A leucine on one of the target's helices sits in the middle of this binding site, flanked by small residues and with charged ones farther out. The target is a phosphopantetheine-containing protein from Saccharomonospora, and its partner is a 93-residue minibinder.

Target sequence: MSDPDISMEELGELLSSSSGVRVDTAELTAATTFDDLGLDSLAVLGVITAIERNRGVVLPPEAQETRSVREFLTILNDTLRKAA

Starting binder: NNLTKEEKITEVQKKELRKQISKVIPPIEKLLERLEEVSKNKEVKKLVKRTKKFIEVYYEAVEYLAKATLEIILEDLRKEKKTLEKILKRELN

Backbone model:
Amino acid sequence: MSDPDISMEELGELLSSSSGVRVDTAELTAATTFDDLGLDSLAVLGVITAIERNRGVVLPPEAQETRSVREFLTILNDTLRKAA
Amino acid sequence: NNLTKEEKITEVQKKELRKQISKVIPPIEKLLERLEEVSKNKEVKKLVKRTKKFIEVYYEAVEYLAKATLEIILEDLRKEKKTLEKILKRELN
């Protein structure tokens, strides 16, 4: 893949490394929430923090307000495409 | 010197937020250390691990964070501190 997008698998790895708990990407569906994975707001904030540093972007407030993993990924990739 | 007035204000506000976050982290680190020593609860151990990891990520990223992100971090760490205090009180009973 040559686009700037982060895959669901890559997001799972970021969630795991930033939260200290394993996230199984095979269980992620369009309806999966962070609560379903046992991830609290601090865990999600850790992912946002890591992405902002590593990609040099600023994620919009909606990224912190969404409960949906799929919506979060959409917001993230929209931001990365605009920065690319 | 090349920053606009608005950019200079934002940098001052970010500096103040980082200072407040720096004040809240040491008490949290002490709570985590005590919980790690006394708790046998699996969910508490997970919370300790997640919080330690967040602090590590924060220090790696702090110079790159937007003001809005720093505001949320400060609020969440203050809430986390209260949660950890409650958990420690229960563990010592």

Nothing here comes from an experiment: structures and effects on binding are all computed. Every change is made to the binder, and each variant is compared with the parent sequence, the best design so far.

Problem: F54, on the binder's second helix, rests against target L42, L45 and G46. What does F54M do?

Solution: The variant is predicted to bind worse, with no reliable placement on the target. Flexible methionine probably covers this nonpolar patch less well than a flat ring.

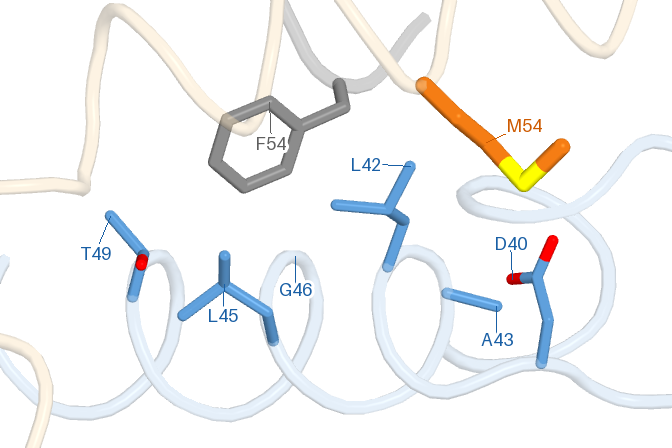
F54M near target L42, L45 and G46, with the old side chain gray, the new one orange and target residues blue. These views use one predicted model apiece and draw its polar contacts as dashes; the discussion ignores those that don't recur across predictions.

Problem: Binder R50 touches target V21 and forms a salt bridge with target D40. How does R50K+F54I fare, replacing the same ring too?

Solution: Predicted binding is worse, and the complex is uncertain. Keeping charge and hydrophobicity may not make up for altered shape, though neither change is isolated.

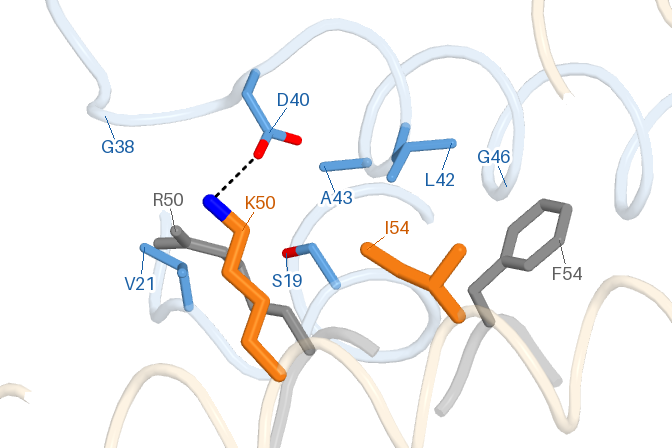
R50K+F54I beside target V21, D40 and L42.

Problem: Binder K49 hydrogen-bonds to the backbone of target G20, and binder A61 meets target T49 and R53. What follows from K49E+A61L?

Solution: It is predicted to bind worse, without a clear docking position. Glutamate cannot donate that hydrogen bond, and leucine may crowd the target.

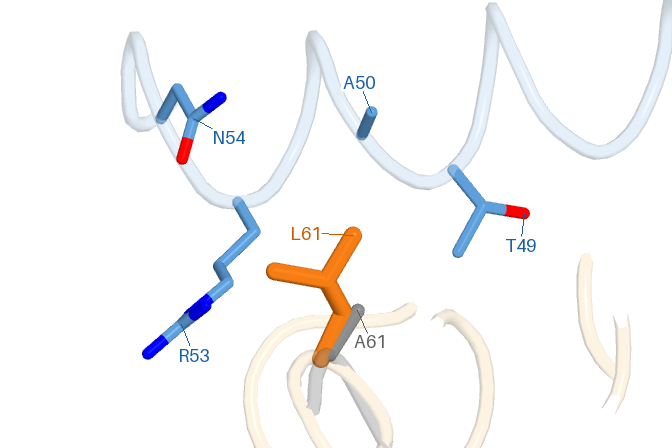
A61L overlaid on the parent's pose, near target T49 and R53.

Problem: I72, on the binder's third helix, contacts target L45 and Q64. What about I72T?

Solution: Worse binding is predicted, and no dependable arrangement emerges. Smaller, more polar threonine likely makes a poorer partner for the leucine.

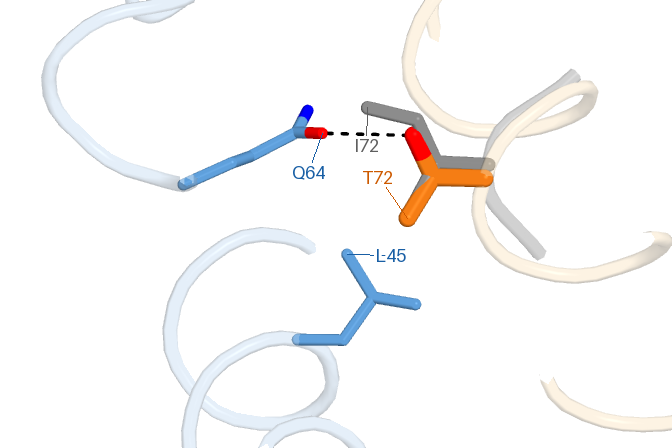
I72T with target L45 and Q64.

Problem: A66, in a binder loop, lies against target V58. How does A66E compare?

Solution: This variant is predicted to bind worse, its placement unresolved. A charge beside valine may be costly to accommodate.

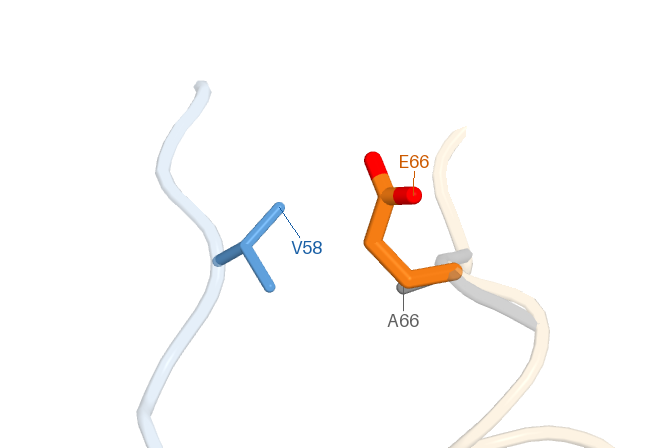
A66E on the parent's pose, beside target V58.

Problem: A61E+I72N alters the alanine by target T49 and R53 and the isoleucine by target L45 and Q64. What happens?

Solution: The pair is predicted to bind worse, with no trustworthy complex. Any attraction between glutamate and the target arginine seems insufficient to offset lost nonpolar contact.

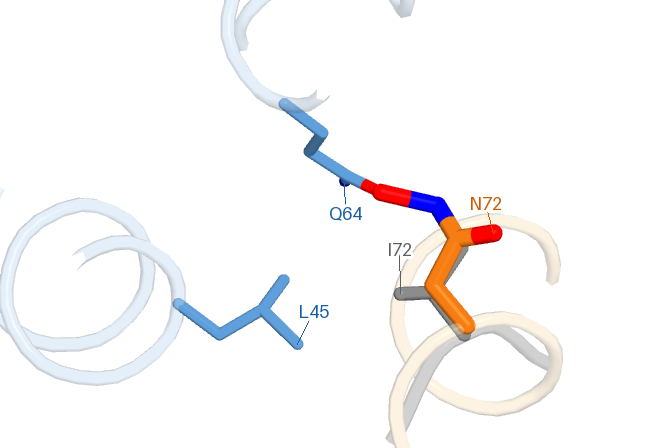
I72N next to target L45 and Q64.

Problem: Binder loop residue L65 touches target T49. What does L65A+I72T do, given that it also alters the contact with target L45 and Q64?

Solution: Modelled binding is worse and the fit uncertain. I72T is unfavorable alone, so the cost of shortening the leucine is unknown.

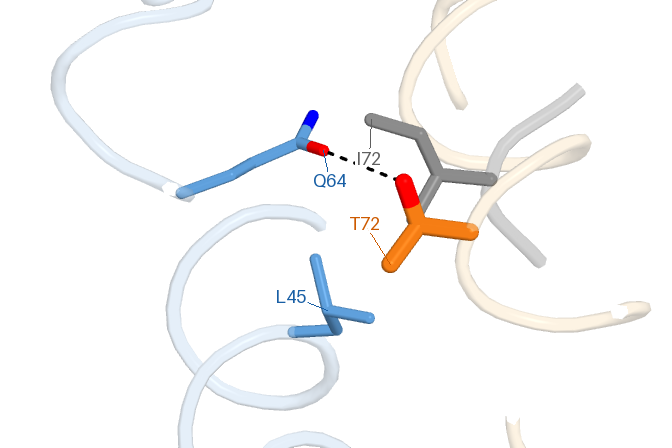
I72T near target L45 and Q64.

Problem: Binder K49 meets target G20, while binder Y64 leans on target R53. How does K49G+Y64I fare?

Solution: It is predicted to bind worse and has no settled position. Glycine may loosen the helix, and isoleucine offers the arginine no aromatic face.

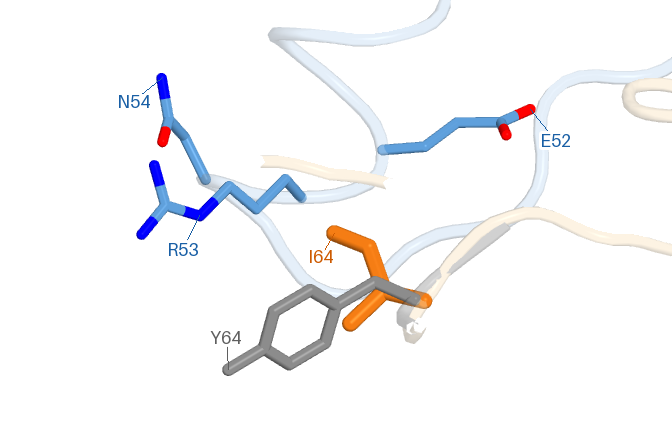
Y64I on the parent's pose, with target E52, R53 and N54.

Problem: On the binder's second helix, V57 touches target T49 and Y64 touches target R53. What comes of V57I+Y64F?

Solution: The variant is predicted to bind better and becomes the parent sequence. I57 reaches target S18 as well as T49, and F64 keeps the arginine contact, although binder R50 leaves target V21. Isoleucine's extra carbon may fill spare room, but either change could be responsible.

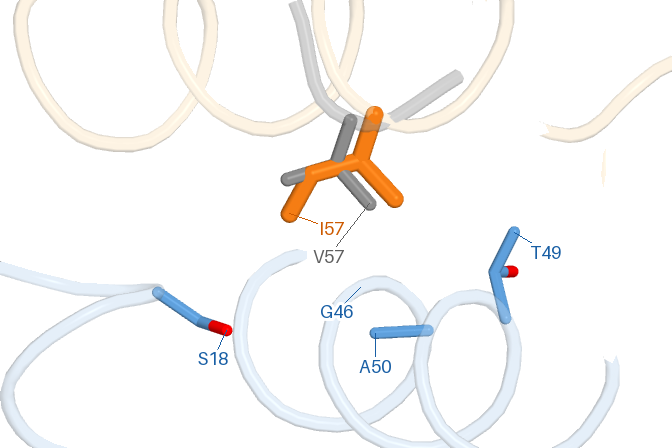
V57I among target S18, G46, T49 and A50.

Problem: Binder F54 and I72 both border target L45. What is the effect of F54S+I72T?

Solution: Far worse binding is predicted, with no convincing placement. Small polar side chains probably leave the central leucine poorly covered.

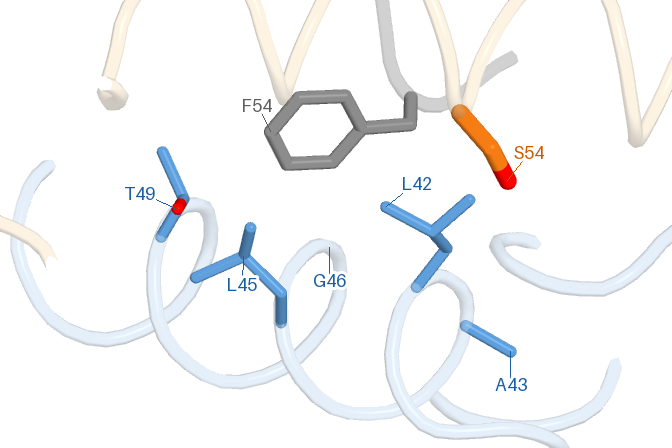
F54S facing target L42, L45 and G46.

Problem: Binder I57 contacts target S18 and T49, and binder I73 contacts target L45. How does I57V+I73N compare?

Solution: It is predicted to bind far worse, and its docking is unclear. Valine shortens the reach at 57, while asparagine puts an amide against leucine; both may contribute.

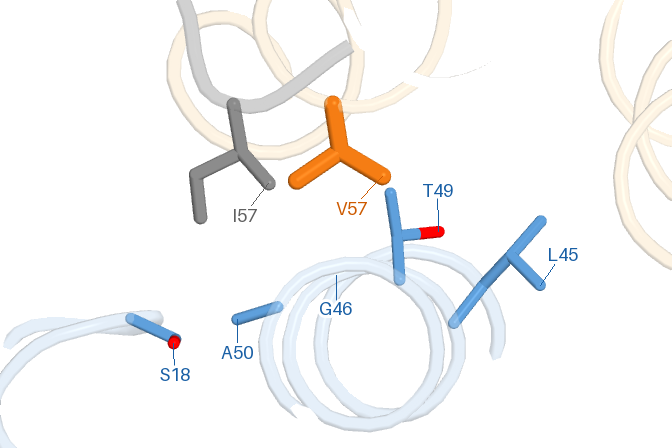
I57V on the parent's pose, near target S18 and T49.

Problem: N41, in a binder loop, has no consistent contact with the target. Does N41S matter?

Solution: Predicted binding is about the same, so the parent sequence stays. Serine makes no lasting contact either, which probably explains the indifference.

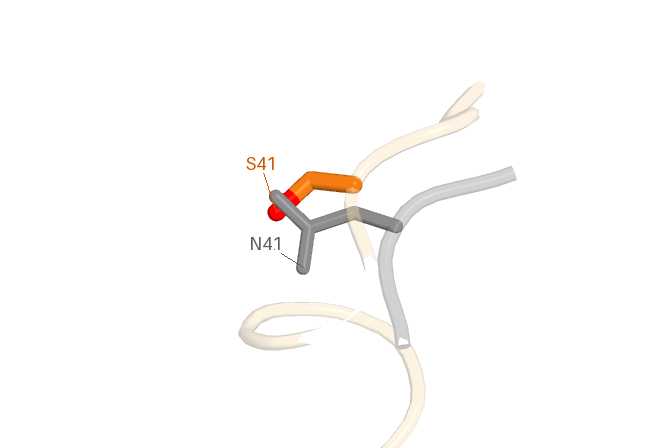
N41S, with no target residue close enough to draw.

Problem: Binder K53 grazes target S17 and S18, and binder L77 just brushes target L42. What does K53R+L77F do?

Solution: This variant is predicted to bind far worse, without a reliable complex. Bulkier groups may not fit, though such light contacts do not explain so large a loss.

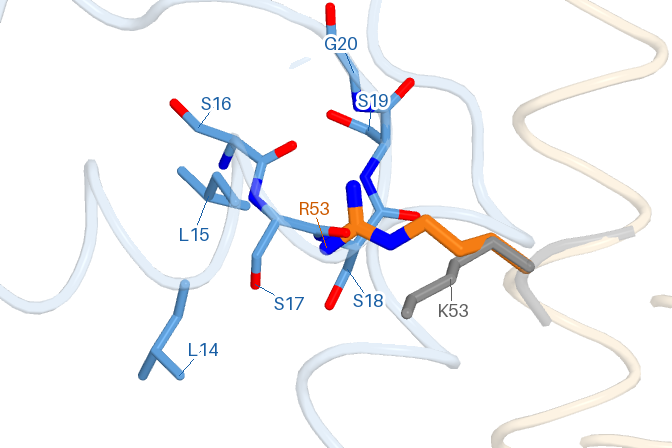
K53R on the parent's pose, beside target S17, S18 and S19.

Problem: I57R+A66Q replaces the isoleucine against target S18 and T49 and the alanine against target V58. What results?

Solution: Binding is predicted to be far worse, with the binder's position in doubt. A long, charged arginine plausibly suits this close helix contact poorly, and glutamine may add to the cost.

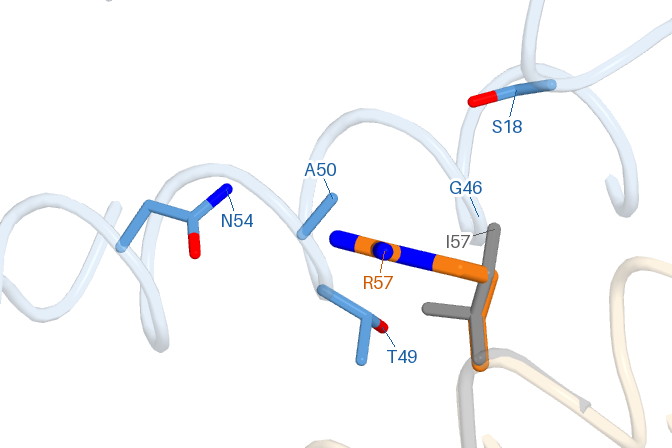
I57R on the parent's pose, with target S18, T49 and A50.

Problem: I57V+A66F alters those same contacts using nonpolar side chains. How does it fare?

Solution: It too is predicted to bind far worse and lacks a clear placement. Since valine serves in the starting binder, bulk at 66 is a suspect, consistent with the glutamate and glutamine variants.

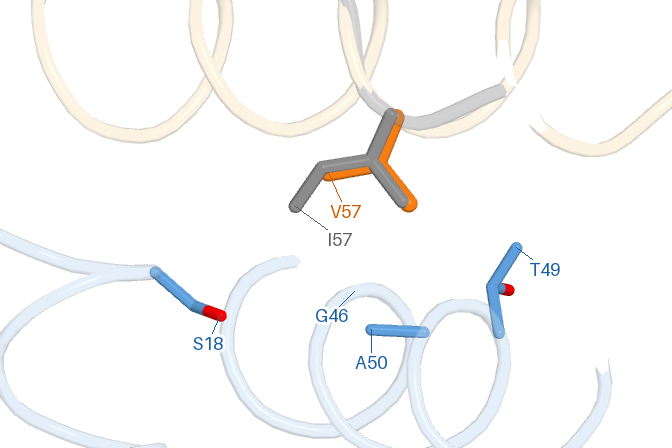
I57V on the parent's pose, by target S18, G46 and T49.

Problem: Binder F54 covers target L42, L45 and G46, and binder I73 meets target L45. What follows from F54Q+I73M?

Solution: The pair is predicted to bind far worse, its fit unresolved. Losing the ring is a likely cause, though methionine's share is unknown.

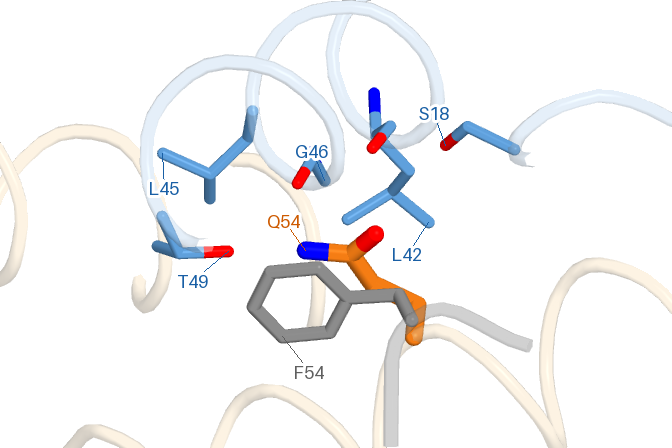
F54Q beside target L42, L45 and G46.

Problem: T69, on the binder's third helix, touches and hydrogen-bonds to target E52. What does T69R do?

Solution: The variant is predicted to bind far better and is carried forward as the parent sequence. R69 forms a salt bridge with target E52, lies against target I48 and E52, and hydrogen-bonds to target Q64 and the backbone of target L59. Binder E80 also no longer sits close to the like charge of target D40. Arginine's length and branched, positive tip likely let it engage acceptors beyond threonine's reach.

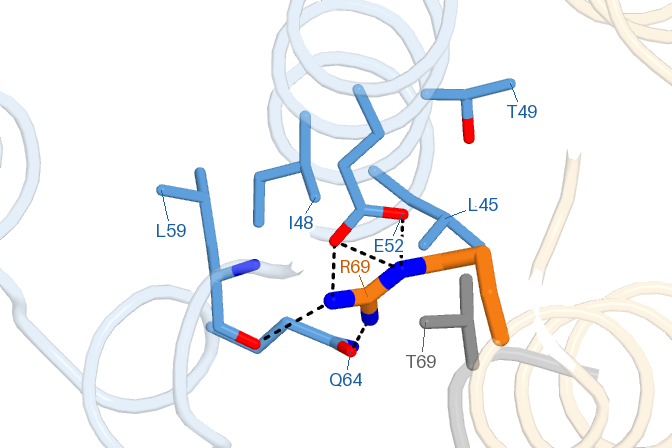
T69R among target I48, E52, L59 and Q64.

Problem: Binder E60 shares a backbone hydrogen bond with target R53, which binder A61 also touches. What about E60D+A61W?

Solution: Far worse binding is predicted, with no dependable arrangement. Tryptophan probably overfills alanine's space, although the shorter acid could also matter.

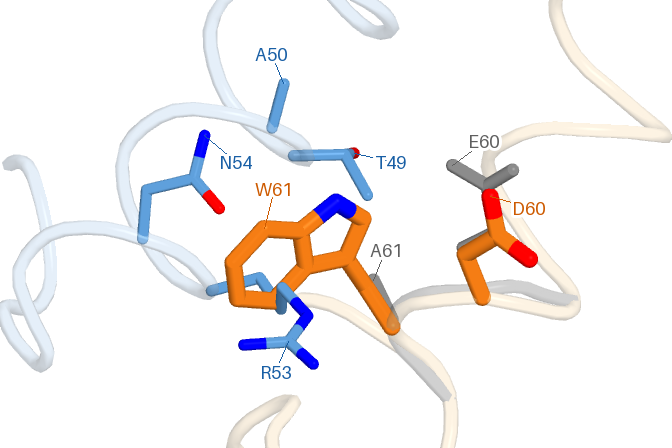
E60D+A61W on the parent's pose, near target T49 and R53.

Problem: Neither N41, in a binder loop, nor V62, on the binder's second helix, contacts the target consistently. What does N41S+V62K do?

Solution: It is predicted to bind better and becomes the parent sequence. Neither new residue makes steady contact, but binder R50 now touches target L42 and A43, while binder T51 leaves target L42. The earlier neutrality of N41S hints at an indirect effect of V62K, which the contacts do not clearly explain.

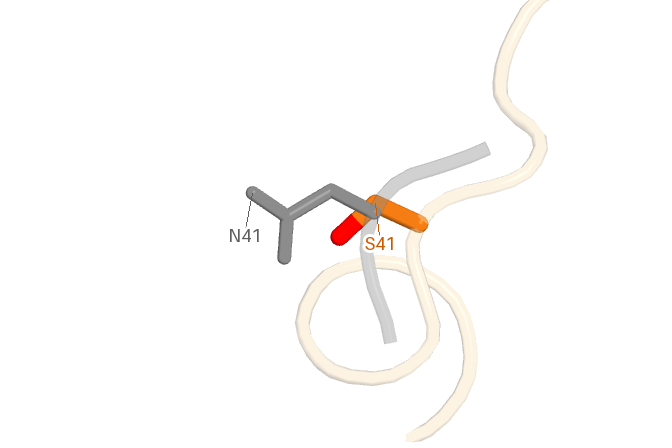
N41S, with no target residue within drawing distance.

The best design overall carries N41S+V57I+V62K+Y64F+T69R. It is predicted to bind far better than the starting binder, with a confidently modelled interface.

Final binder: NNLTKEEKITEVQKKELRKQISKVIPPIEKLLERLEEVSKSKEVKKLVKRTKKFIEIYYEAKEFLAKARLEIILEDLRKEKKTLEKILKRELN

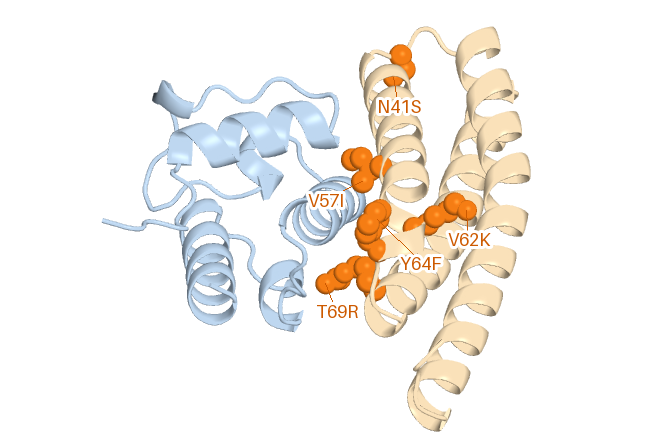
The final complex, with the target pale blue, the binder pale orange and side chains that differ from the start as orange spheres.

The predictions favor a nonpolar center: binder F54 over target L42, L45 and G46, binder I72 and I73 against target L45, and binder I57 between target S18 and T49. Around it they favor positive side chains, above all binder R69 at target E52, L59 and Q64, with binder R50 retained at target D40 and binder K49 at target G20. Beside target R53, they favor an aromatic ring at binder position 64 and alanine at 61. They disfavor replacing F54, putting polar residues at 57, 72 or 73, and adding bulk at 61 or 66, although the evidence for 49, 50, 57, 61, 64 and 73 comes only from paired changes.